The target is a PqqD family protein from Streptomyces, possibly one domain of the full sequence, and the binder is a 93-residue minibinder.

Target sequence: MRVLPGRGVTATVLENGELLLSKAGGDTYKFAPHTAALWIALRQHDGDPAEAANALAELWNAECVLIRAELEMWVDELRAAELCRVEG

Starting binder sequence: SLSAYVALAQELYDRNPDAAFAVIKIAIRESRGNEASPQLVREAARFLLQQGAVEKIIEVYELAKREMRGNPRFVELAERSLRRLREALRELQ

Predicted complex (target, then binder):
């Protein structure tokens, strides 16, 4: 399973750590630094939610199963808004 | 006003988690039919997940699903979230 940016979606991490996801010719969505870290971890791990969640669990000294649940729930929301796409 | 409820819950949580949770439930009921209601639920759920309070998140999504039953897209996302949360809870137990 591989989570990728949606078609025509631009991602920008702001200096304050927030994430902007912008649809081509459309809306812009802003996410807090914690949520931006979820996105960054996905990019660093080829869109693999399991690997991203493992990395974040280590970084935050947190339960991987809970981080994975959070990440996958957020991906569901991004998919519904066409801000990401899922392969595999 | 929407962010005020979430901010209040966050400030109360360390002192009185039950009161903070009650504030979250009130916020969801007060915002039903509001375009921002799904955003409120997402923010509340994220906060509770950071606290490890999986059972409370399940209660939040069940309440939100009832209050927003006229929004089929939200109901579908809530049901999917509930499945993921219940799976996580089983794995932790």
């Amino acid at each position: 399973m591989r989570v990728l940016p949606g078609r025509g979606v631009t991602a920008t991490v702001l200096e304050n750590g927030e994430l902007l996801l912008s649809k081509a010719g459309g809306d812009t969505y802003k996410f807090a630094p914690h949520t931006a870290a979820l996105w960054i971890a996905l990019r660093q791990h080829d869109g693999d939610p399991a690997e991203a969640a493992n990395a974040l669990a280590e970084l935050w000294n947190a339960e991987c199963v809970l981080i994975r649940a959070e990440l996958e729930m957020w991906v569901d929301e991004l998919r519904a808004a066409e801000l990401c796409r899922v392969e595999g | 006003s929407l962010s005020a409820y979430v901010a209040l819950a966050q400030e109360l949580y360390d002192r009185n988690p039950d009161a903070a949770f009650a504030v979250i439930k009130i916020a969801i009921r007060e915002s039903r039919g509001n375009e921002a209601s799904p955003q409120l639920v997402r923010e509340a759920a994220r906060f509770l997940l950071q606290q490890g309070a999986v059972e409370k998140i399940i209660e939040v999504y069940e309440l939100a699903k009832r209050e927003m039953r006229g929004n089929p897209r939200f109901v579908e996302l809530a049901e999917r979230s509930l499945r993921r949360l219940r799976e996580a809870l089983r794995e932790l137990q």

Every structure and every outcome described here was computed; none was measured in a laboratory.

## Step 1: S81Q and R84I

Both changes fell on the binder's helix 5. Ser81 lay against the target's Met73. Arg84 touched Glu72 and Met73 and formed salt bridges with the target's Glu72 and Asp76.

Together the changes were predicted to be beneficial, and the double variant became the baseline. Gln81 kept Met73, adding hydrogen bonds to its backbone and to Asp76. Ile84 rested on Ala69, Glu72 and Met73. Two salt bridges were gone, so the gain probably reflects a nonpolar side chain suiting Ala69 and Met73, along with glutamine's new polar contacts. The two effects were not separated.

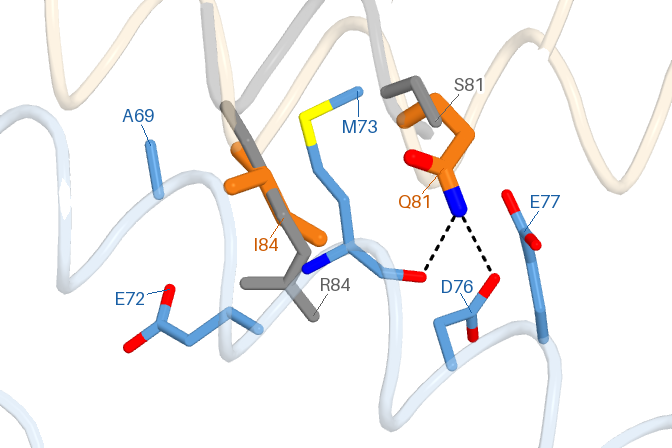
S81Q and R84I near target residues Ala69, Glu72, Met73, Asp76 and Glu77, with old side chains gray, new ones orange and the target blue. Dashes in these pictures mark polar contacts in a single prediction; some don't hold up in repeat predictions, and the text doesn't count them.

## Step 2: L77F and R80Q

These helix 5 positions faced the acidic pair Asp76 and Glu77. Leu77 made only marginal contact with both, while Arg80 touched Asp76 and formed a salt bridge with it.

Predicted binding was greatly reduced, and the baseline stayed as it was. Phe77 reached Asp76 and Glu77 more fully, and Gln80 still touched Asp76, but the salt bridge was lost, as was binder Tyr61's contact with Met73. Neutral glutamine cannot replace arginine's charge beside an acid, which may explain the loss.

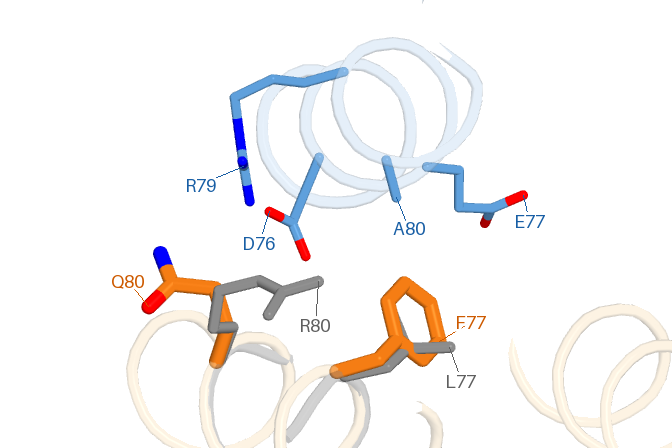
L77F and R80Q beside target residues Asp76, Glu77, Arg79 and Ala80.

## Step 3: R80Q and A88Y

Here R80Q was paired with a different partner. Arg80 held its salt bridge to Asp76; Ala88, further along helix 5, just grazed the target's Val65 and Ala69.

The result was another large predicted loss, leaving the baseline in place. The model gave no reliable placement for the variant, so its new contacts cannot be read. Losing the charge opposite Asp76 is again a plausible contributor, but the bulky tyrosine may have mattered too.

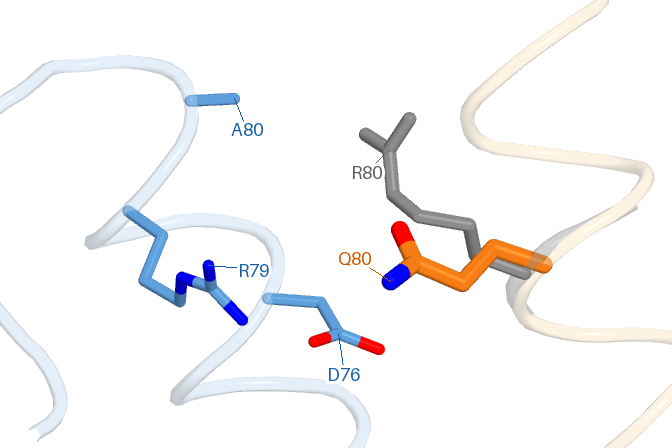
R80Q beside target residues Asp76, Arg79 and Ala80.

## Step 4: E91Y and L92F

Both changes sat near the end of helix 5. Glu91 lay against Val65, and Leu92 touched Glu63 and Val65.

The pair was predicted to be strongly deleterious, so the baseline was kept. No dependable pose emerged to show where the two aromatic rings would go. Their added bulk may have been hard to fit, though the contacts cannot confirm this.

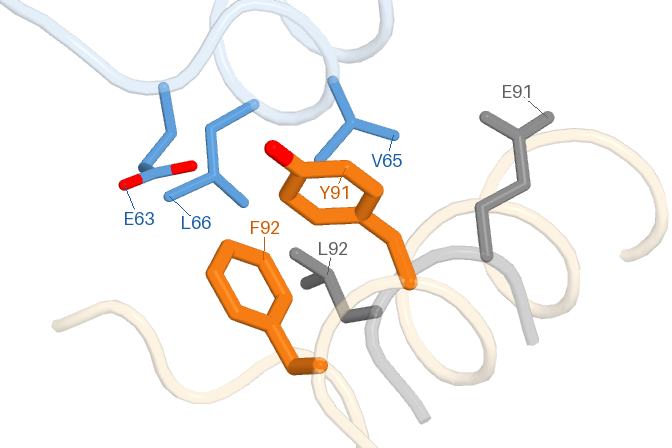
E91Y and L92F near target residues Glu63, Val65 and Leu66.

## Step 5: Y61F and Q81K

Tyr61, on helix 4, touched Met73. Gln81, on helix 5, also touched Met73, with hydrogen bonds to that residue's backbone and to Asp76.

Predicted binding fell sharply, and the baseline did not move. The variant's pose was too uncertain to interpret. Lysine's positive charge could in principle suit Asp76, so charge alone does not account for the result, and the blame cannot be divided between the two changes.

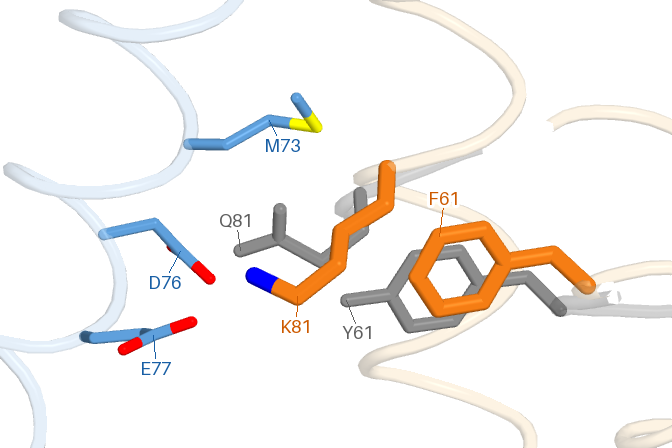
Y61F and Q81K near target residues Met73, Asp76 and Glu77.

## Step 6: Q50R and L77F

L77F returned, now with a change on helix 3. Gln50 had no lasting contact with the target in the baseline, and Leu77 only brushed Asp76 and Glu77.

This time there was a predicted gain, and the variant became the new baseline. Arg50 contacted His34 with a hydrogen bond and formed a salt bridge with Glu70. Phe77 settled against Glu77, while Tyr61 lost Met73. The new charge pairing with Glu70 is a likely benefit. L77F was evidently tolerable in this setting, though its own share remains unknown.

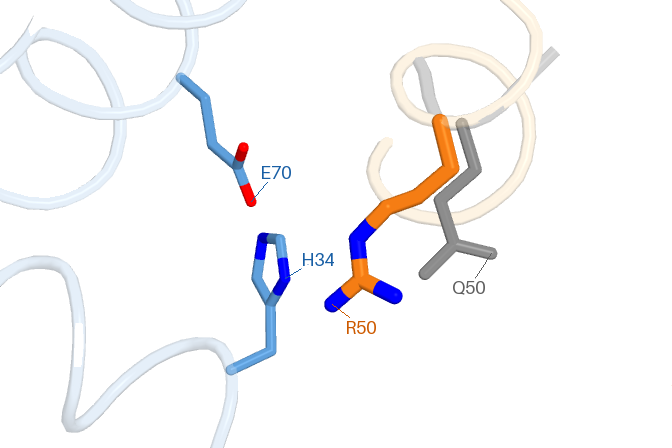
Q50R beside target residues His34 and Glu70.

## Step 7: I84V and L92H

Ile84 lay against Ala69, Glu72 and Met73. Leu92 touched Glu63 and Val65.

The combination brought a large predicted loss, and the baseline was retained. With no trustworthy pose, the new contacts stayed unknown. Valine is only slightly smaller than isoleucine, whereas histidine is much more polar than leucine and may suit Val65 less well. That makes L92H the easier suspect, not a proven cause.

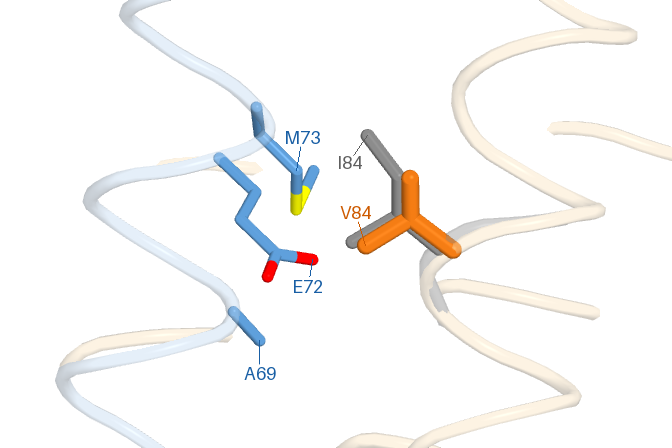
I84V laid onto the earlier design's pose, near target residues Ala69, Glu72 and Met73.

## Step 8: R80A and E91H

Arg80 made its salt bridge with Asp76, and Glu91 rested on Val65.

Predicted binding was again much reduced, so nothing was carried forward. The model did not settle on a clear arrangement. Alanine can neither carry arginine's charge nor match its reach, so a lost pairing with Asp76 is a reasonable inference, with the effect of E91H unresolved.

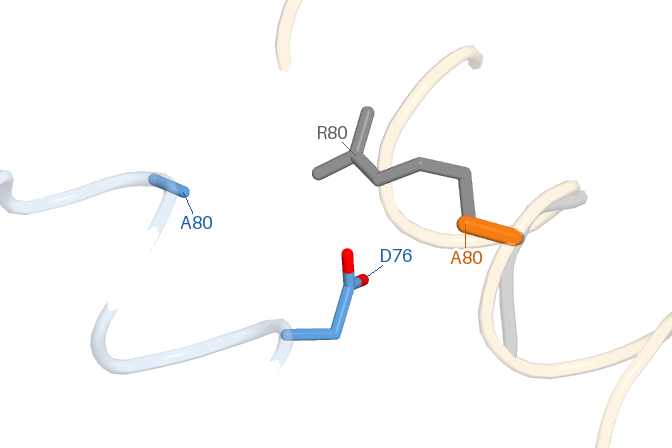
R80A beside target residues Asp76 and Ala80.

## Step 9: Q81Y and A88F

Gln81 held Met73 and Asp76 through contact and hydrogen bonds. Ala88 barely met Val65 and Ala69.

The changes were predicted to be highly deleterious, and the baseline stood. The binder shifted on the target. Tyr81 hydrogen-bonded to the backbone of Ala69 and touched Ala69, Glu72 and Met73; Phe88 reached Cys64, Val65 and Arg68. Yet Arg50 lost His34 and its salt bridge with Glu70, and Arg80 lost its packing against Asp76. Two large rings may have forced the shift, at the expense of contacts elsewhere.

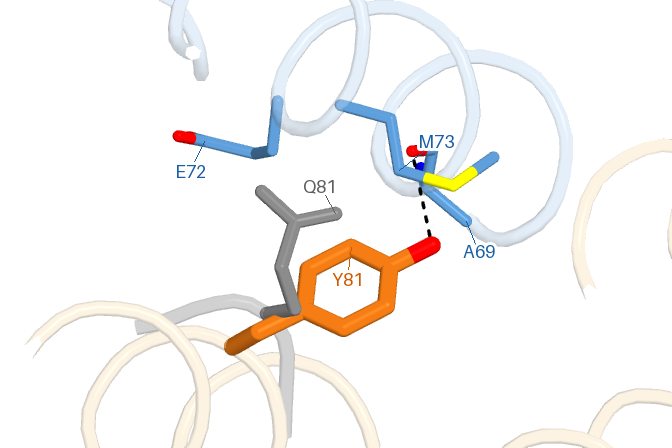
Q81Y near target residues Ala69, Glu72 and Met73, with the old binder laid onto the new pose.

## Step 10: L85A and L92I

Leu85, on helix 5, touched Met73; Leu92 touched Glu63 and Val65.

A large predicted loss followed, and the baseline was unchanged. Ala85 had no steady contact with the target. Ile92 moved to Leu66, giving up Glu63 and Val65, while binder Leu49 gained Ala69. Alanine's small side chain probably left Met73 poorly covered, but L92I may also have contributed.

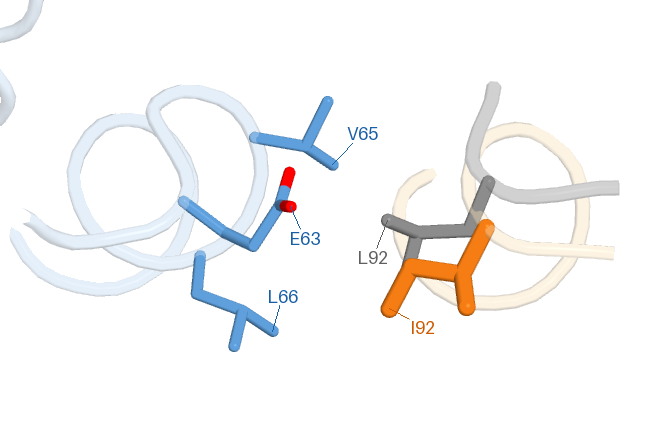
L92I near target residues Glu63, Val65 and Leu66.

## Step 11: R42N and L92V

Arg42, on helix 3, touched Glu77 and formed a salt bridge with it. Leu92 again covered Glu63 and Val65.

Predicted binding dropped heavily, so the baseline was kept. Asn42 still touched Glu77 but without the salt bridge, and Val92 kept only Val65. Ile84 exchanged Ala69 for Asp76, and Glu91 lost Val65, although Arg46 gained Glu70 and Leu49 gained Ala69. Asparagine's lack of charge beside Glu77 offers one likely reason.

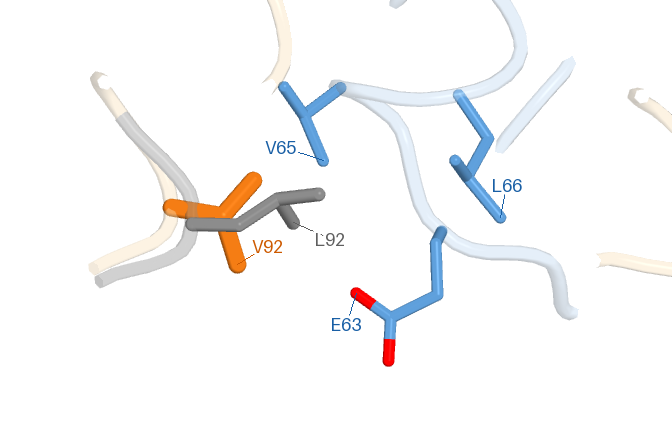
L92V near target residues Glu63, Val65 and Leu66.

## Step 12: R50Y and E91M

Arg50 contacted His34 and paired with Glu70. Glu91 lay on Val65.

The outcome was a severe predicted loss, with no change to the baseline. No firm pose was available for comparison. Tyrosine cannot form arginine's salt bridge with Glu70, which may have counted against it; the part played by E91M is unclear.

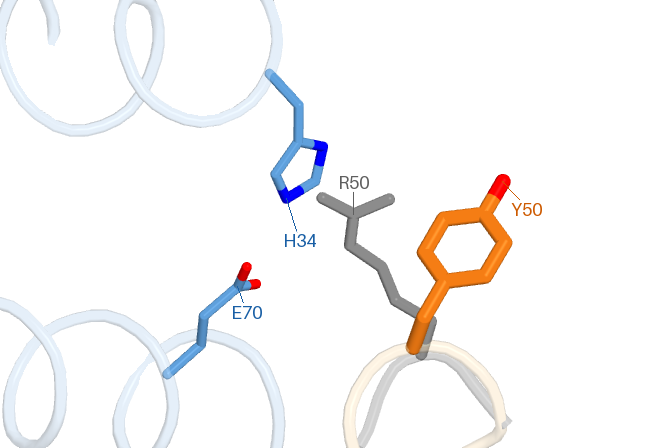
R50Y laid onto the earlier design's pose, beside target residues His34 and Glu70.

## Step 13: L49V and I57S

Leu49, on helix 3, touched Glu70. Ile57, on helix 4, had no steady contact with the target.

The pair was predicted to be beneficial and became the baseline. Val49 met Leu66, Glu70 and Met73, Ser57 made slight contact with Met73, and Arg46 gained Met73, Trp74 and Glu77. A compact nonpolar side chain seems to suit Leu66 and Met73, although the separate contribution of I57S is unknown.

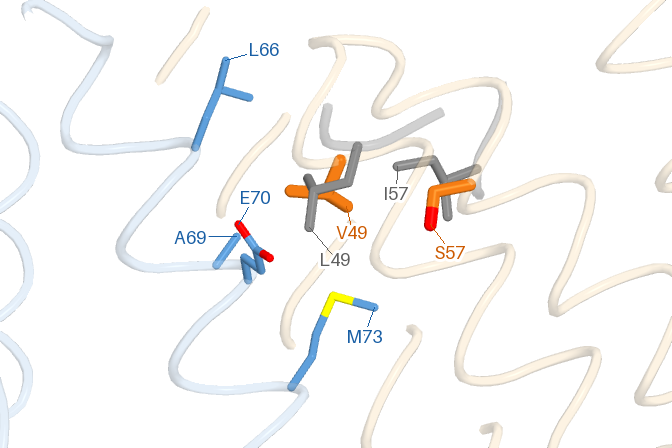
L49V and I57S near target residues Leu66, Ala69, Glu70 and Met73.

## Step 14: R50I and L92P

Arg50 touched His34 and held its salt bridge with Glu70. Leu92 now rested on Val65 alone.

Predicted binding was far poorer, and the baseline remained. Ile50 still touched both His34 and Glu70 but could not pair with the acid's charge. Pro92 had no steady contact, and Val49 lost Leu66. The missing charge pairing is a likely factor, though not separable from the proline.

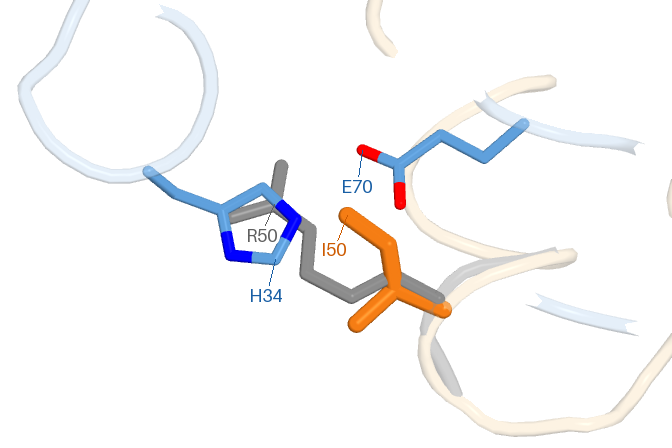
R50I beside target residues His34 and Glu70.

## Step 15: R80Q and I84G

Arg80 paired with Asp76 despite the nearby like charge of the target's Arg79. Ile84 covered Ala69, Glu72 and Met73.

This was predicted to be strongly deleterious, so the baseline was retained. Gln80 formed a hydrogen bond with Asp76, but Gly84 had no steady contact. Arg42 also lost its salt bridge with Glu77, and Gln81 its hydrogen bond to Met73's backbone. New contacts from Arg46 and Arg50 to Glu70 did not compensate. Glycine, with no side chain to offer, probably left the nonpolar patch exposed.

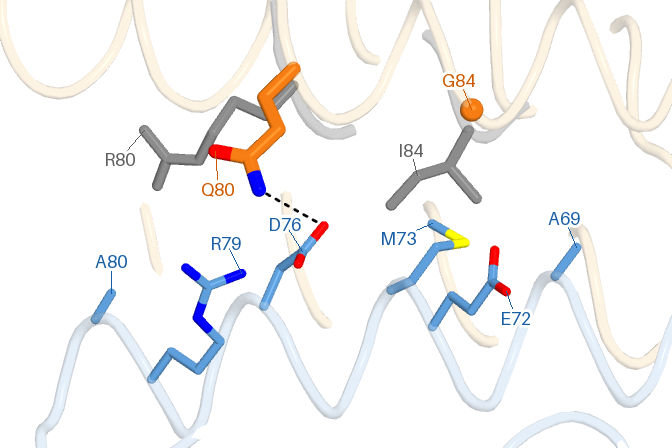
R80Q and I84G near target residues Ala69, Glu72, Met73, Asp76, Arg79 and Ala80.

## Step 16: I84K and A88Q

Ile84 held the same three residues, and Ala88 only skimmed Val65 and Ala69.

There was a large predicted loss, and the baseline was not replaced. Lys84 formed a salt bridge with Asp76, and Gln88 touched Ala69 and hydrogen-bonded to its backbone. Meanwhile, Arg80 lost its contact and salt bridge with Asp76, and Val49 lost Leu66. Lysine apparently took over an acid already paired with Arg80 while giving up nonpolar contact.

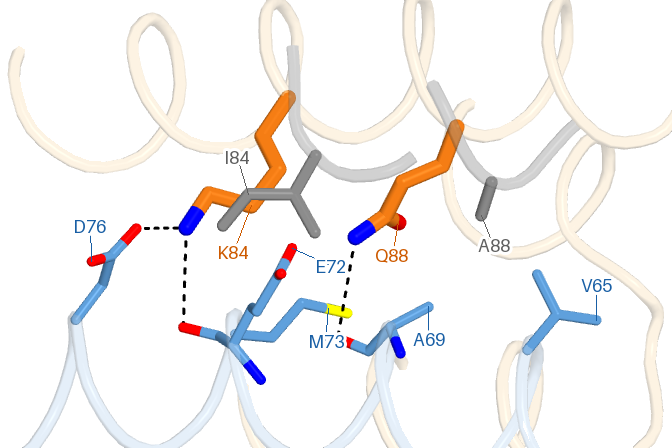
I84K and A88Q near target residues Val65, Ala69, Glu72, Met73 and Asp76.

## The best design

The best design was the baseline set at step 13, which carried S81Q, R84I, Q50R, L77F, L49V and I57S. Its predicted binding was far better than the starting binder's.

Final binder sequence: SLSAYVALAQELYDRNPDAAFAVIKIAIRESRGNEASPQLVREAARFLVRQGAVEKSIEVYELAKREMRGNPRFVEFAERQLRILREALRELQ

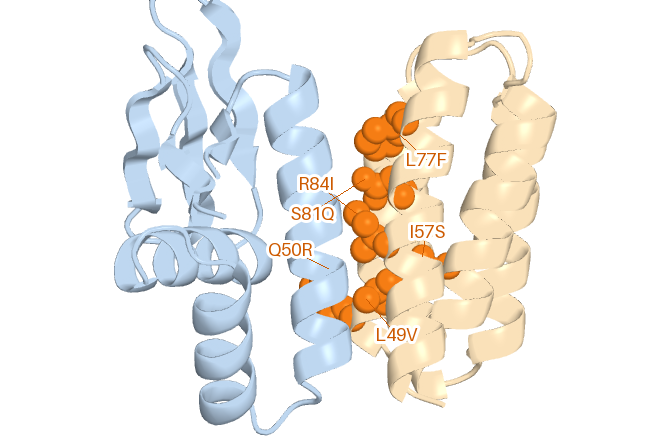
The whole final complex, with the target pale blue, the binder pale orange and the side chains that differ from the start shown as orange spheres.

## What this target wants from a binder

The predictions favor positive side chains facing the target's acids: Arg42 and Arg46 at Glu77, Arg50 at Glu70, and Arg80 at Asp76. Every variant that removed Arg42, Arg50 or Arg80 lost heavily, though always alongside a second change. Arg46 was never varied.

Between the acids, the predictions favor nonpolar contact: Val49 on Leu66 and Met73, Ile84 on Ala69 and Met73, Leu85 on Met73, and Leu92 on Val65. At position 84, arginine, valine, glycine and lysine all appeared in weaker predicted designs. At 92, no replacement for leucine succeeded, whether aromatic, polar, smaller or proline. Gln81 serves as a polar link to Met73's backbone and Asp76, and Phe77 is acceptable against Glu77.

The predictions advise against neutralizing the arginines, placing a charge at 84, or adding bulk at 88. They also favor leaving Glu91 alone, although its contacts do not explain why. Because changes came in pairs, these remain leanings rather than proven single-residue effects.